Biochemist: Which surface of the target does this minibinder cover? The target is an N-acetyltransferase family protein from Alphaproteobacteria, or possibly one domain of it.

Target sequence: MTFQIRDATPSDAAAILPIFNQAVLETTAVWSDQPSDLASREEWIHTRVSKNLPVLVCEAEGAILGYAALSDFRPLDGYRSTKENSVFVDITQHRRGIGRALMTVLLQRARQIEAHAVVAAIDSTNAASISLHGSFGFAEVGRLPQVGQKFGSWLDLIYMQKLL

Starting binder, our first template: MQEQMNRAIELLERYRRSGSDEDYRELLAHARSLPKRLHAFFLNNFALLLDDDFSEEAMREMVREGFRRFGNEASSSSQ

Structure prediction before any mutation:
Amino acid sequence: MTFQIRDATPSDAAAILPIFNQAVLETTAVWSDQPSDLASREEWIHTRVSKNLPVLVCEAEGAILGYAALSDFRPLDGYRSTKENSVFVDITQHRRGIGRALMTVLLQRARQIEAHAVVAAIDSTNAASISLHGSFGFAEVGRLPQVGQKFGSWLDLIYMQKLL
Amino acid sequence: MQEQMNRAIELLERYRRSGSDEDYRELLAHARSLPKRLHAFFLNNFALLLDDDFSEEAMREMVREGFRRFGNEASSSSQ
């Protein structure tokens, strides 16, 4: 069983959209109640690619199984060497190492674009994401209790960071 | 909520041993039947944890923690 990691293009938006919307509707990986649409996902990819920020997809047999990206951490110029990562895996996929493969390549690309720091913003109860990031050398550097809300509950944000 | 937790542990252990699509689908179906915050808690962890290996102890602790935090206090206050 094989898959490959490659750069996304805006034409991958159609396959990415259901993965993103599943995260919106059924998880706390995205702190929004509003599912996205195709045009927004196309623009999201285009914006990152035009700024030389990696957007990666995991593909097998023509199907997109997950994706990952770097974004600017914050909009002001002084943050330009700090990126924020995200990794999403289609919930129907299991025991294939997709999240780990995406992270491996994403961090290689972070070094290639000379990022100094990569930051992940994670729901404090998401032990799997915390463990995955820890295995790649991220460490918790901050905790913001009750800064988000979803599904009738307060959400605590943790920031994990890797210096490259 | 004890019964739902025991069932979640049973299904997760079954899936861990088999790795089968059928056991995974049954695990997902159970998680989706839980109150929304528990549902989201489990799907967060399934998306990444089950993508890689996990220990039986880590799995059981994850389930117990979810129910401890969201099983009684975060009721499924549906109308």

Structural biologist: It covers a loop-rich surface: target L25 to A29, I91 to R95, the stretch from D123 through A128, and F151 and S153 nearby. The binder's third helix supplies most of the contacts, while its first two helices reach the target loop around H94. Every structure and effect on binding discussed here comes from a prediction model, not from a laboratory measurement.

Biochemist: Does H39Q make the binder stick better to the target?

Structural biologist: No, predicted binding stays roughly where it was. In the third helix, binder H39 lies against target E26 and hydrogen-bonds to it. Glutamine gives up the ring contact but keeps the bond, which suggests the ring is dispensable. The template stays unchanged.

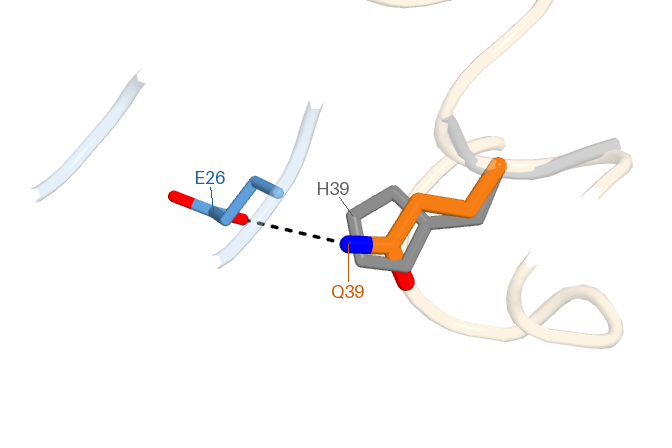
H39Q beside target E26, with the old side chain in gray, the new one in orange and target residues in blue. These views use one predicted model apiece and draw its polar contacts as dashes; the text follows the consensus of the predictions, so the two can differ.

Biochemist: Does the double mutant N44Y, A74I lose affinity?

Structural biologist: Yes, affinity is predicted to fall. Binder N44, in the third helix, hydrogen-bonds to both the backbone and side chain of target T28. Tyrosine trades those bonds for one to target N126 and spreads across T27 to A29. Position 74, in the fifth helix, has no lasting target contact either way. I suspect the lost bonds, but the mutations are not separated, and we keep neither.

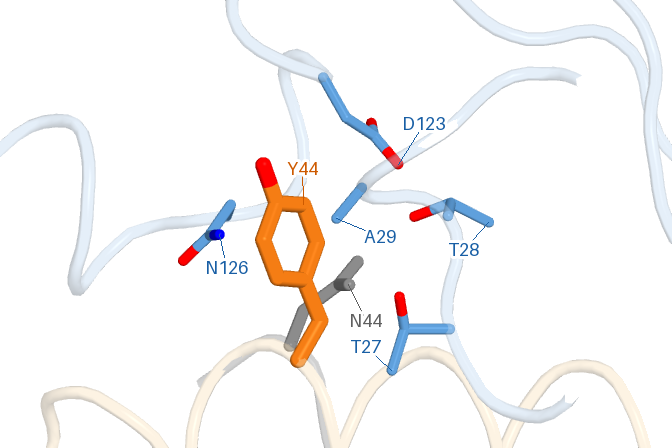
N44Y among target T27, T28, A29, D123 and N126.

Biochemist: Do L43Q and N45Q together leave binding intact?

Structural biologist: No, they impair predicted binding. Both sit in the third helix. Binder L43 touches target E26 and I91, whereas glutamine touches E26 and T27. Binder N45 bonds to the backbone of target A127 and A128, while the longer glutamine bonds to that of T125 and A128. Either the lost hydrophobic contact or the shifted bonds could be responsible.

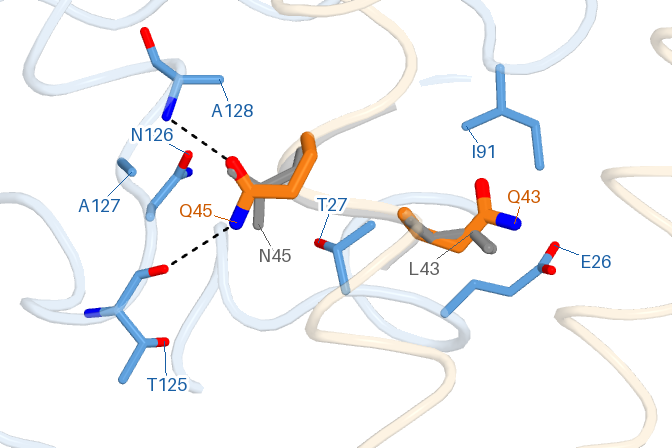
L43Q and N45Q with target E26, T27, I91 and T125 to A128.

Biochemist: Verdict on R16Q?

Structural biologist: Neutral, in the prediction. R16, in the binder's first helix, makes a backbone hydrogen bond with target R95, and glutamine only grazes that residue. The bond apparently matters little. The starting design remains the template.

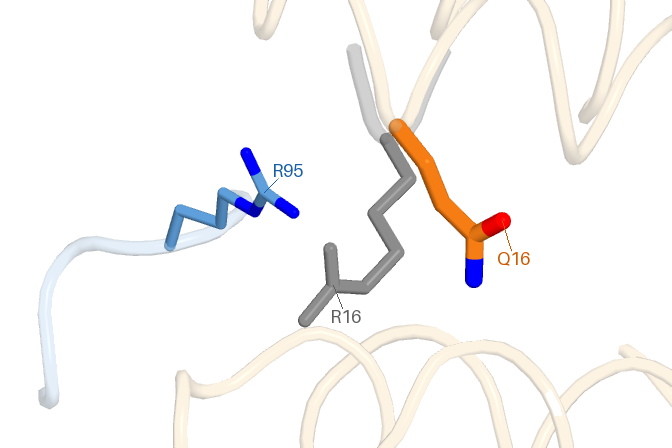
R16Q next to target R95.

Biochemist: How would you categorise L48N: affinity-enhancing, affinity-reducing or affinity-neutral?

Structural biologist: Affinity-enhancing, as modelled. Late in the third helix, binder L48 rests against target A128, S129 and L132, and asparagine retains only A128. Meanwhile binder N45 gains a bond to the backbone of target T125, binder R37 meets target F151, and binder L43 meets target T27. The benefit may come from that resettling more than from asparagine itself. This mutant becomes the template.

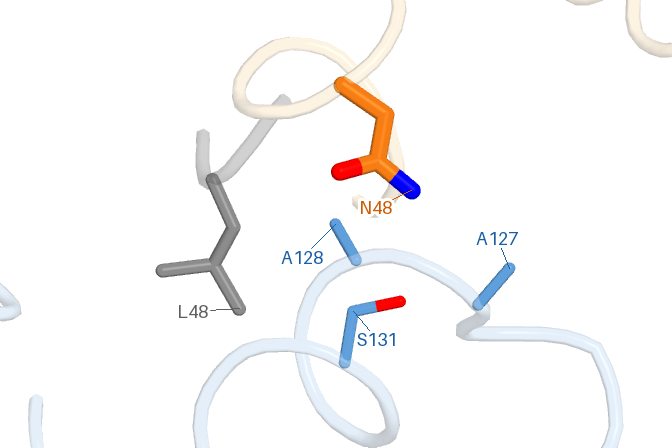
L48N near target A127, A128 and S131, with the old binder laid onto the new pose.

Biochemist: Does R16K tighten binding?

Structural biologist: No, it makes predicted binding worse. In this template, binder R16 hardly reaches target R95. Lysine keeps the positive charge and restores the backbone bond, while binder L43 loses target T27. The contacts don't really explain the decline, and arginine stays.

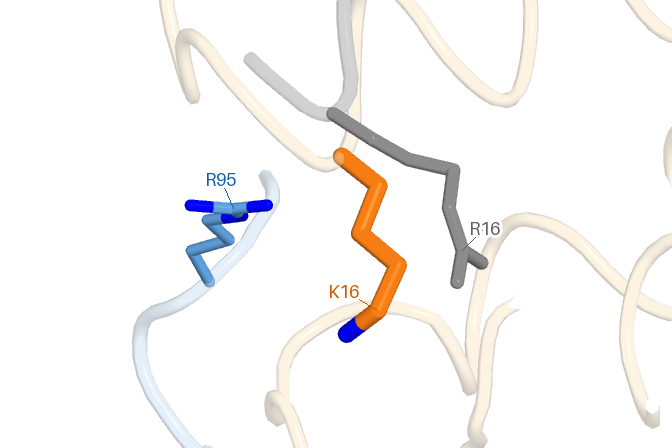
R16K next to target R95.

Biochemist: Does the L43Y mutant lose affinity?

Structural biologist: No, affinity is expected to be preserved. Binder L43 lies against target E26, T27 and I91, and tyrosine keeps E26 and I91. There seems to be room for an aromatic ring, but no advantage in it, so the template keeps leucine.

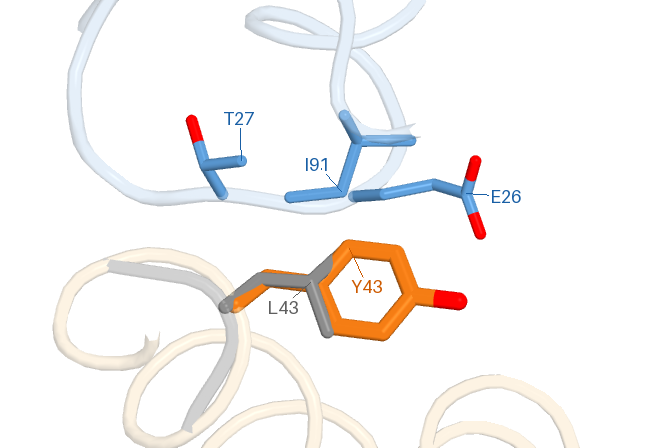
L43Y with target E26, T27 and I91.

Biochemist: Does combining H39Q with N44D leave binding intact?

Structural biologist: Yes, and it is predicted to improve it. Binder Q39 keeps the bond to target E26. Binder D44 preserves asparagine's bonds to target T28 and its contact with N126, although it puts a negative charge near target D123. A carboxylate is a strong hydrogen-bond acceptor, which might outweigh that repulsion. H39Q alone was neutral, hinting at D44, but that was on a different template, so the credit is uncertain. Both mutations are carried forward.

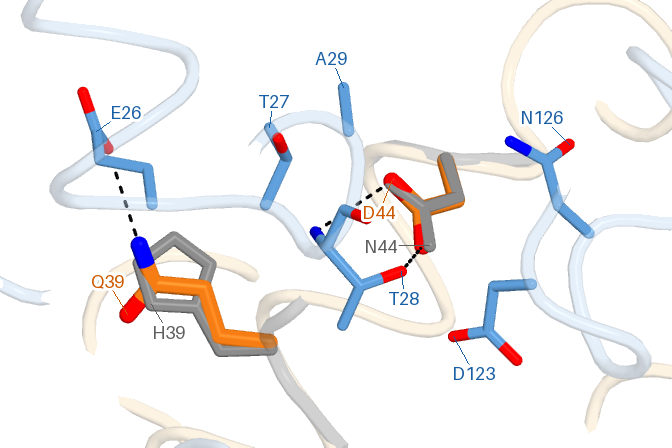
H39Q and N44D with target E26 to A29, D123 and N126.

Biochemist: Verdict on N48L, which restores the original leucine?

Structural biologist: Beneficial, according to the model. Binder N48 touches only target A128, whereas leucine covers both A127 and A128, and binder N45 gains contact with target N126. Leucine suits those alanine methyl groups, but it did less well than asparagine earlier, so the preference seems to depend on its neighbours. The new template carries just H39Q and N44D.

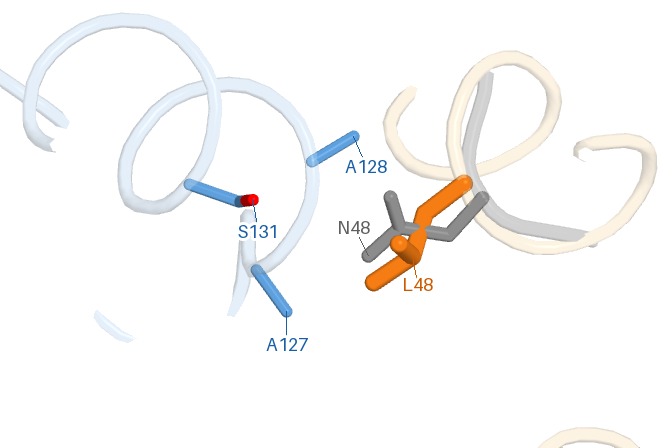
N48L near target A127, A128 and S131.

Biochemist: Which category does L43K fall into?

Structural biologist: Affinity-reducing, by prediction. Binder L43 now touches only target E26. Lysine adds a salt bridge to it and reaches target I91, but binder D21 loses its bond to target H94, and binder Y15 and Y24 lose contact with target R95 and T92, respectively. The new charge pair may not repay a looser hold on that loop.

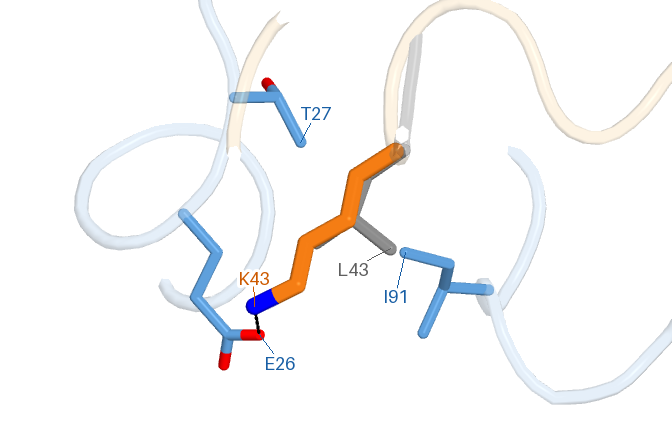
L43K with target E26, T27 and I91.

Biochemist: Does Y15H make the binder stick better?

Structural biologist: No, computed binding is about the same. Binder Y15, in the first helix, hydrogen-bonds to target H94 and leans on H94 and R95. Histidine keeps only the nonbonded contact with H94, and binder L50 and D52 lose their links to target R95. This patch appears to tolerate some loss of contact. Tyrosine stays.

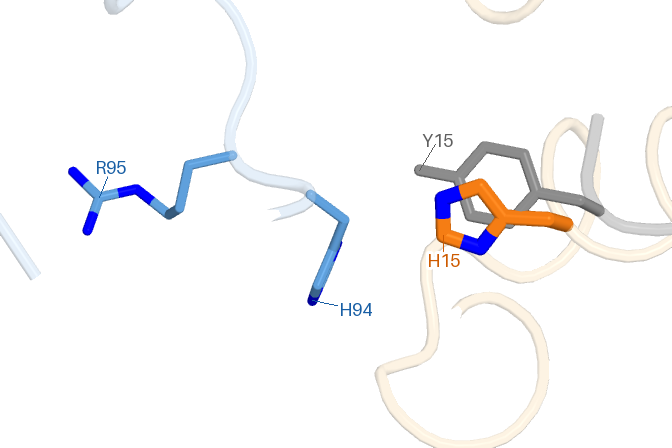
Y15H beside target H94 and R95.

Biochemist: Does the A40I mutant lose affinity?

Structural biologist: Yes, and the predicted loss is large. Binder A40, in the third helix, nestles against target T27 and F151. Isoleucine touches both and adds E26, but binder R37 loses target F151, and binder D21 and Y24 lose target H94 and T92, respectively. I infer that the space fits a methyl group and that a branched side chain shifts the binder out of place.

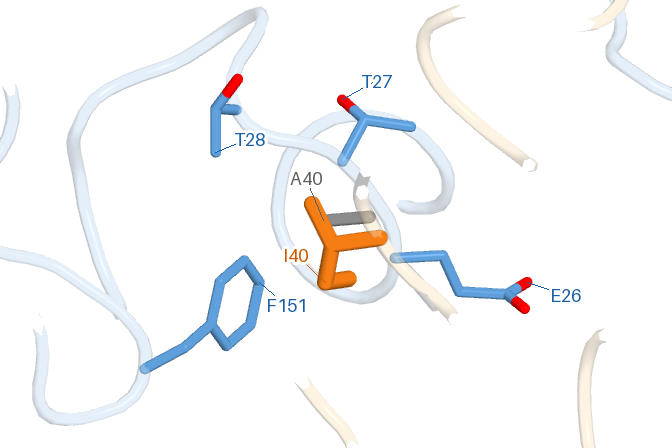
A40I among target E26, T27, T28 and F151.

Biochemist: Do F41R and D44R together leave binding intact?

Structural biologist: No, predicted binding is severely impaired. In the template's third helix, F41 rests on target T125 and D44 bonds to target T28. With both arginines, the model cannot place the binder reliably, so I can't describe new contacts. Long, positive side chains may fit poorly here, but the damage can't be assigned to either alone.

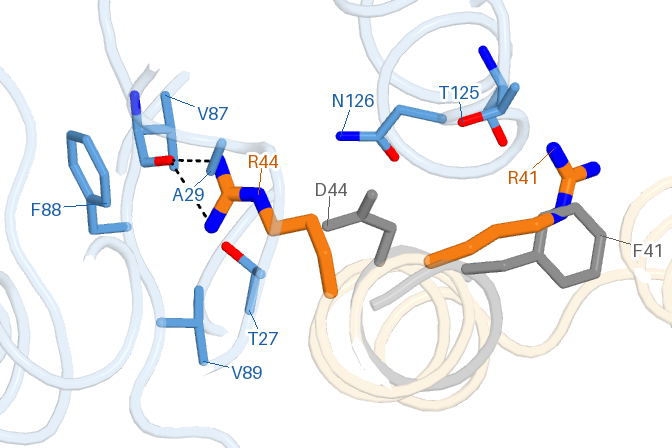
F41R and D44R in an uncertain pose, with target T27, A29, V87 to V89, T125 and N126.

Biochemist: Verdict on R69S?

Structural biologist: Predicted to be neutral. Binder R69, in the fourth helix, only brushes target T125, and serine makes no persistent contact. That fits a position at the fringe of the interface. The template is unchanged.

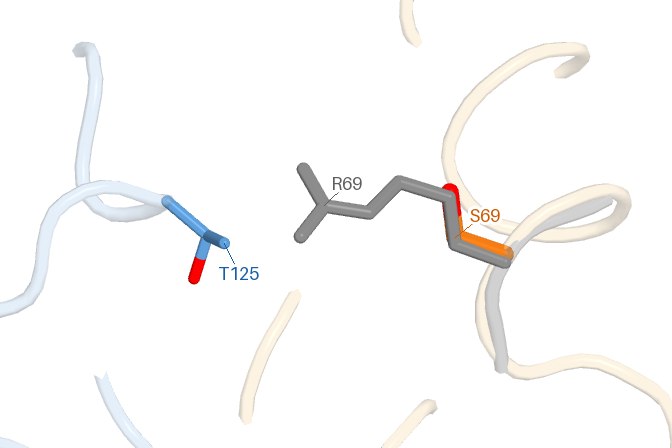
R69S near target T125.

Biochemist: How would you categorise F41N?

Structural biologist: Strongly affinity-reducing, in the model. Binder F41 lays its ring against target T125. Asparagine offers a hydrogen bond to that residue's backbone instead, and binder L48 loses target A127. The bond evidently can't replace a large nonpolar surface, a reading that also fits the mutant containing F41R.

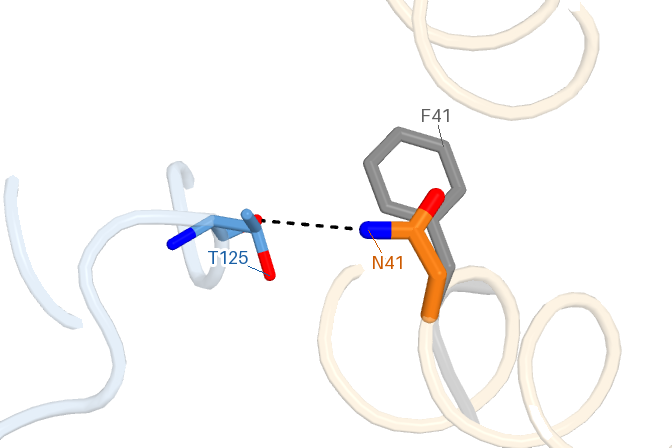
F41N beside target T125.

Biochemist: Does D44T improve binding?

Structural biologist: No, binding is predicted to weaken. Threonine keeps the bonds to target T28 and the contact with N126, and removes the like charge near target D123. However, binder Q39 loses its bond to target E26, binder R37 loses target F151, and binder L48 slides from target A127 to S129 and L132. Bonding to T28 seems insufficient by itself, and aspartate may seat the helix better, so it stays.

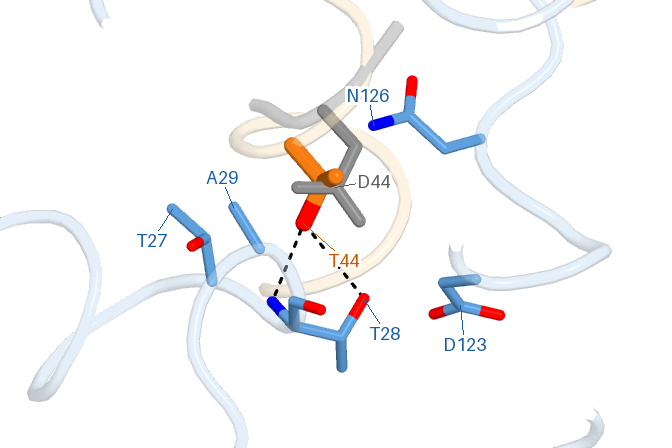
D44T among target T27, T28, A29, D123 and N126.

Biochemist: Does the F54D mutant lose affinity?

Structural biologist: Yes, the computed affinity drops sharply. Position 54 lies in the binder loop after the third helix, and neither side chain contacts the target consistently. Yet binder N45 loses its links to target T125 and N126, and binder L48 loses target A127. Phenylalanine may support the binder's own fold, though the interface contacts can't establish that.

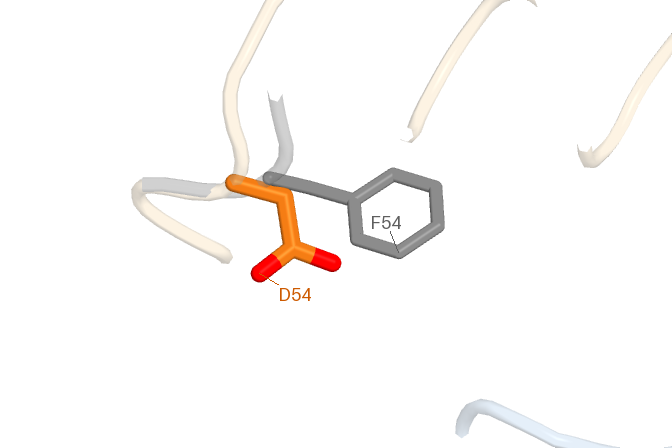
F54D, with no target residue close enough to be drawn.

Biochemist: Does E73S leave binding intact?

Structural biologist: Yes, it is essentially untouched in the prediction. Binder E73, in the fifth helix, just skims target F151, and serine has no regular contact, so little seems to be at stake. The template keeps glutamate.

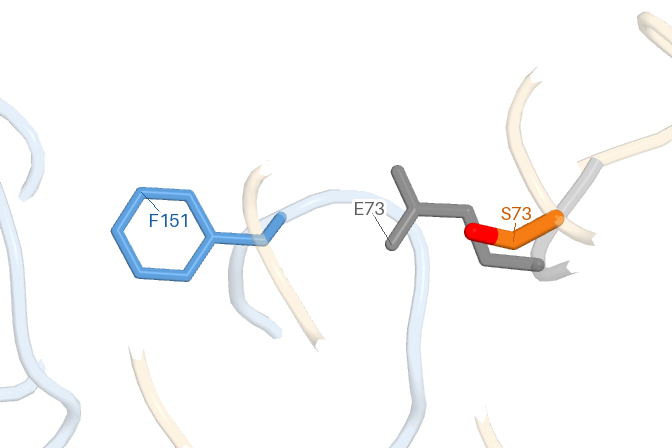
E73S near target F151.

Biochemist: Which design comes out best overall?

Structural biologist: The template carrying H39Q and N44D, with leucine restored at 48. It is predicted to bind far better than the starting design, and its interface is modelled with confidence.

Final binder: MQEQMNRAIELLERYRRSGSDEDYRELLAHARSLPKRLQAFFLDNFALLLDDDFSEEAMREMVREGFRRFGNEASSSSQ

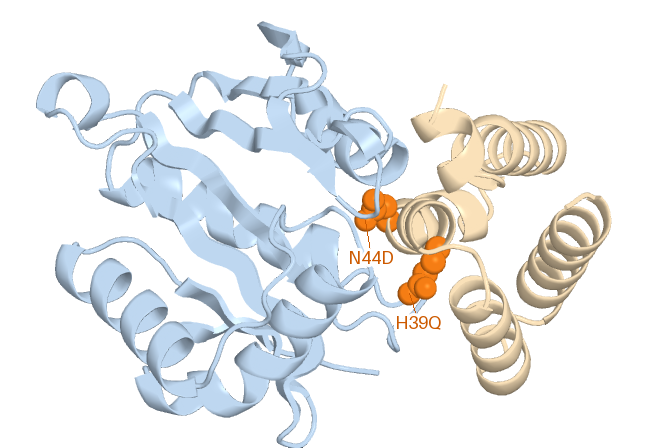
The final complex, with the target in pale blue, the binder in pale orange and side chains that differ from the start as orange spheres.

Biochemist: So what does this target want from a binder?

Structural biologist: The predictions favor a closely seated third helix. That means a small alanine at 40 against target T27 and F151, a large nonpolar phenylalanine at 41 over target T125, and aspartate at 44 bonding to target T28. With aspartate there and glutamine at 39 bonding to target E26, they prefer leucine at 48 over target A127 and A128. Position 43 accepts leucine or tyrosine, and phenylalanine is favored at 54 despite lying off the interface.

Binder N45 bonds to the target backbone at T125, A127 and A128. Binder R32 and R37 pair with target E26 and D123, respectively, and binder D21 and Y24 hold the target loop from I91 to H94. None of these was mutated alone, so their importance is inferred from the structures. Binder positions 15, 69 and 73 each tolerate the replacement tried.

The predictions argue against bulk at 40, a polar replacement at 41, lysine at 16 or 43, threonine at 44 and aspartate at 54. Tyrosine and arginine at 44 are also suspect, though each came with another mutation. On this surface, an added hydrogen bond or salt bridge is not expected to help if it disturbs the surrounding fit.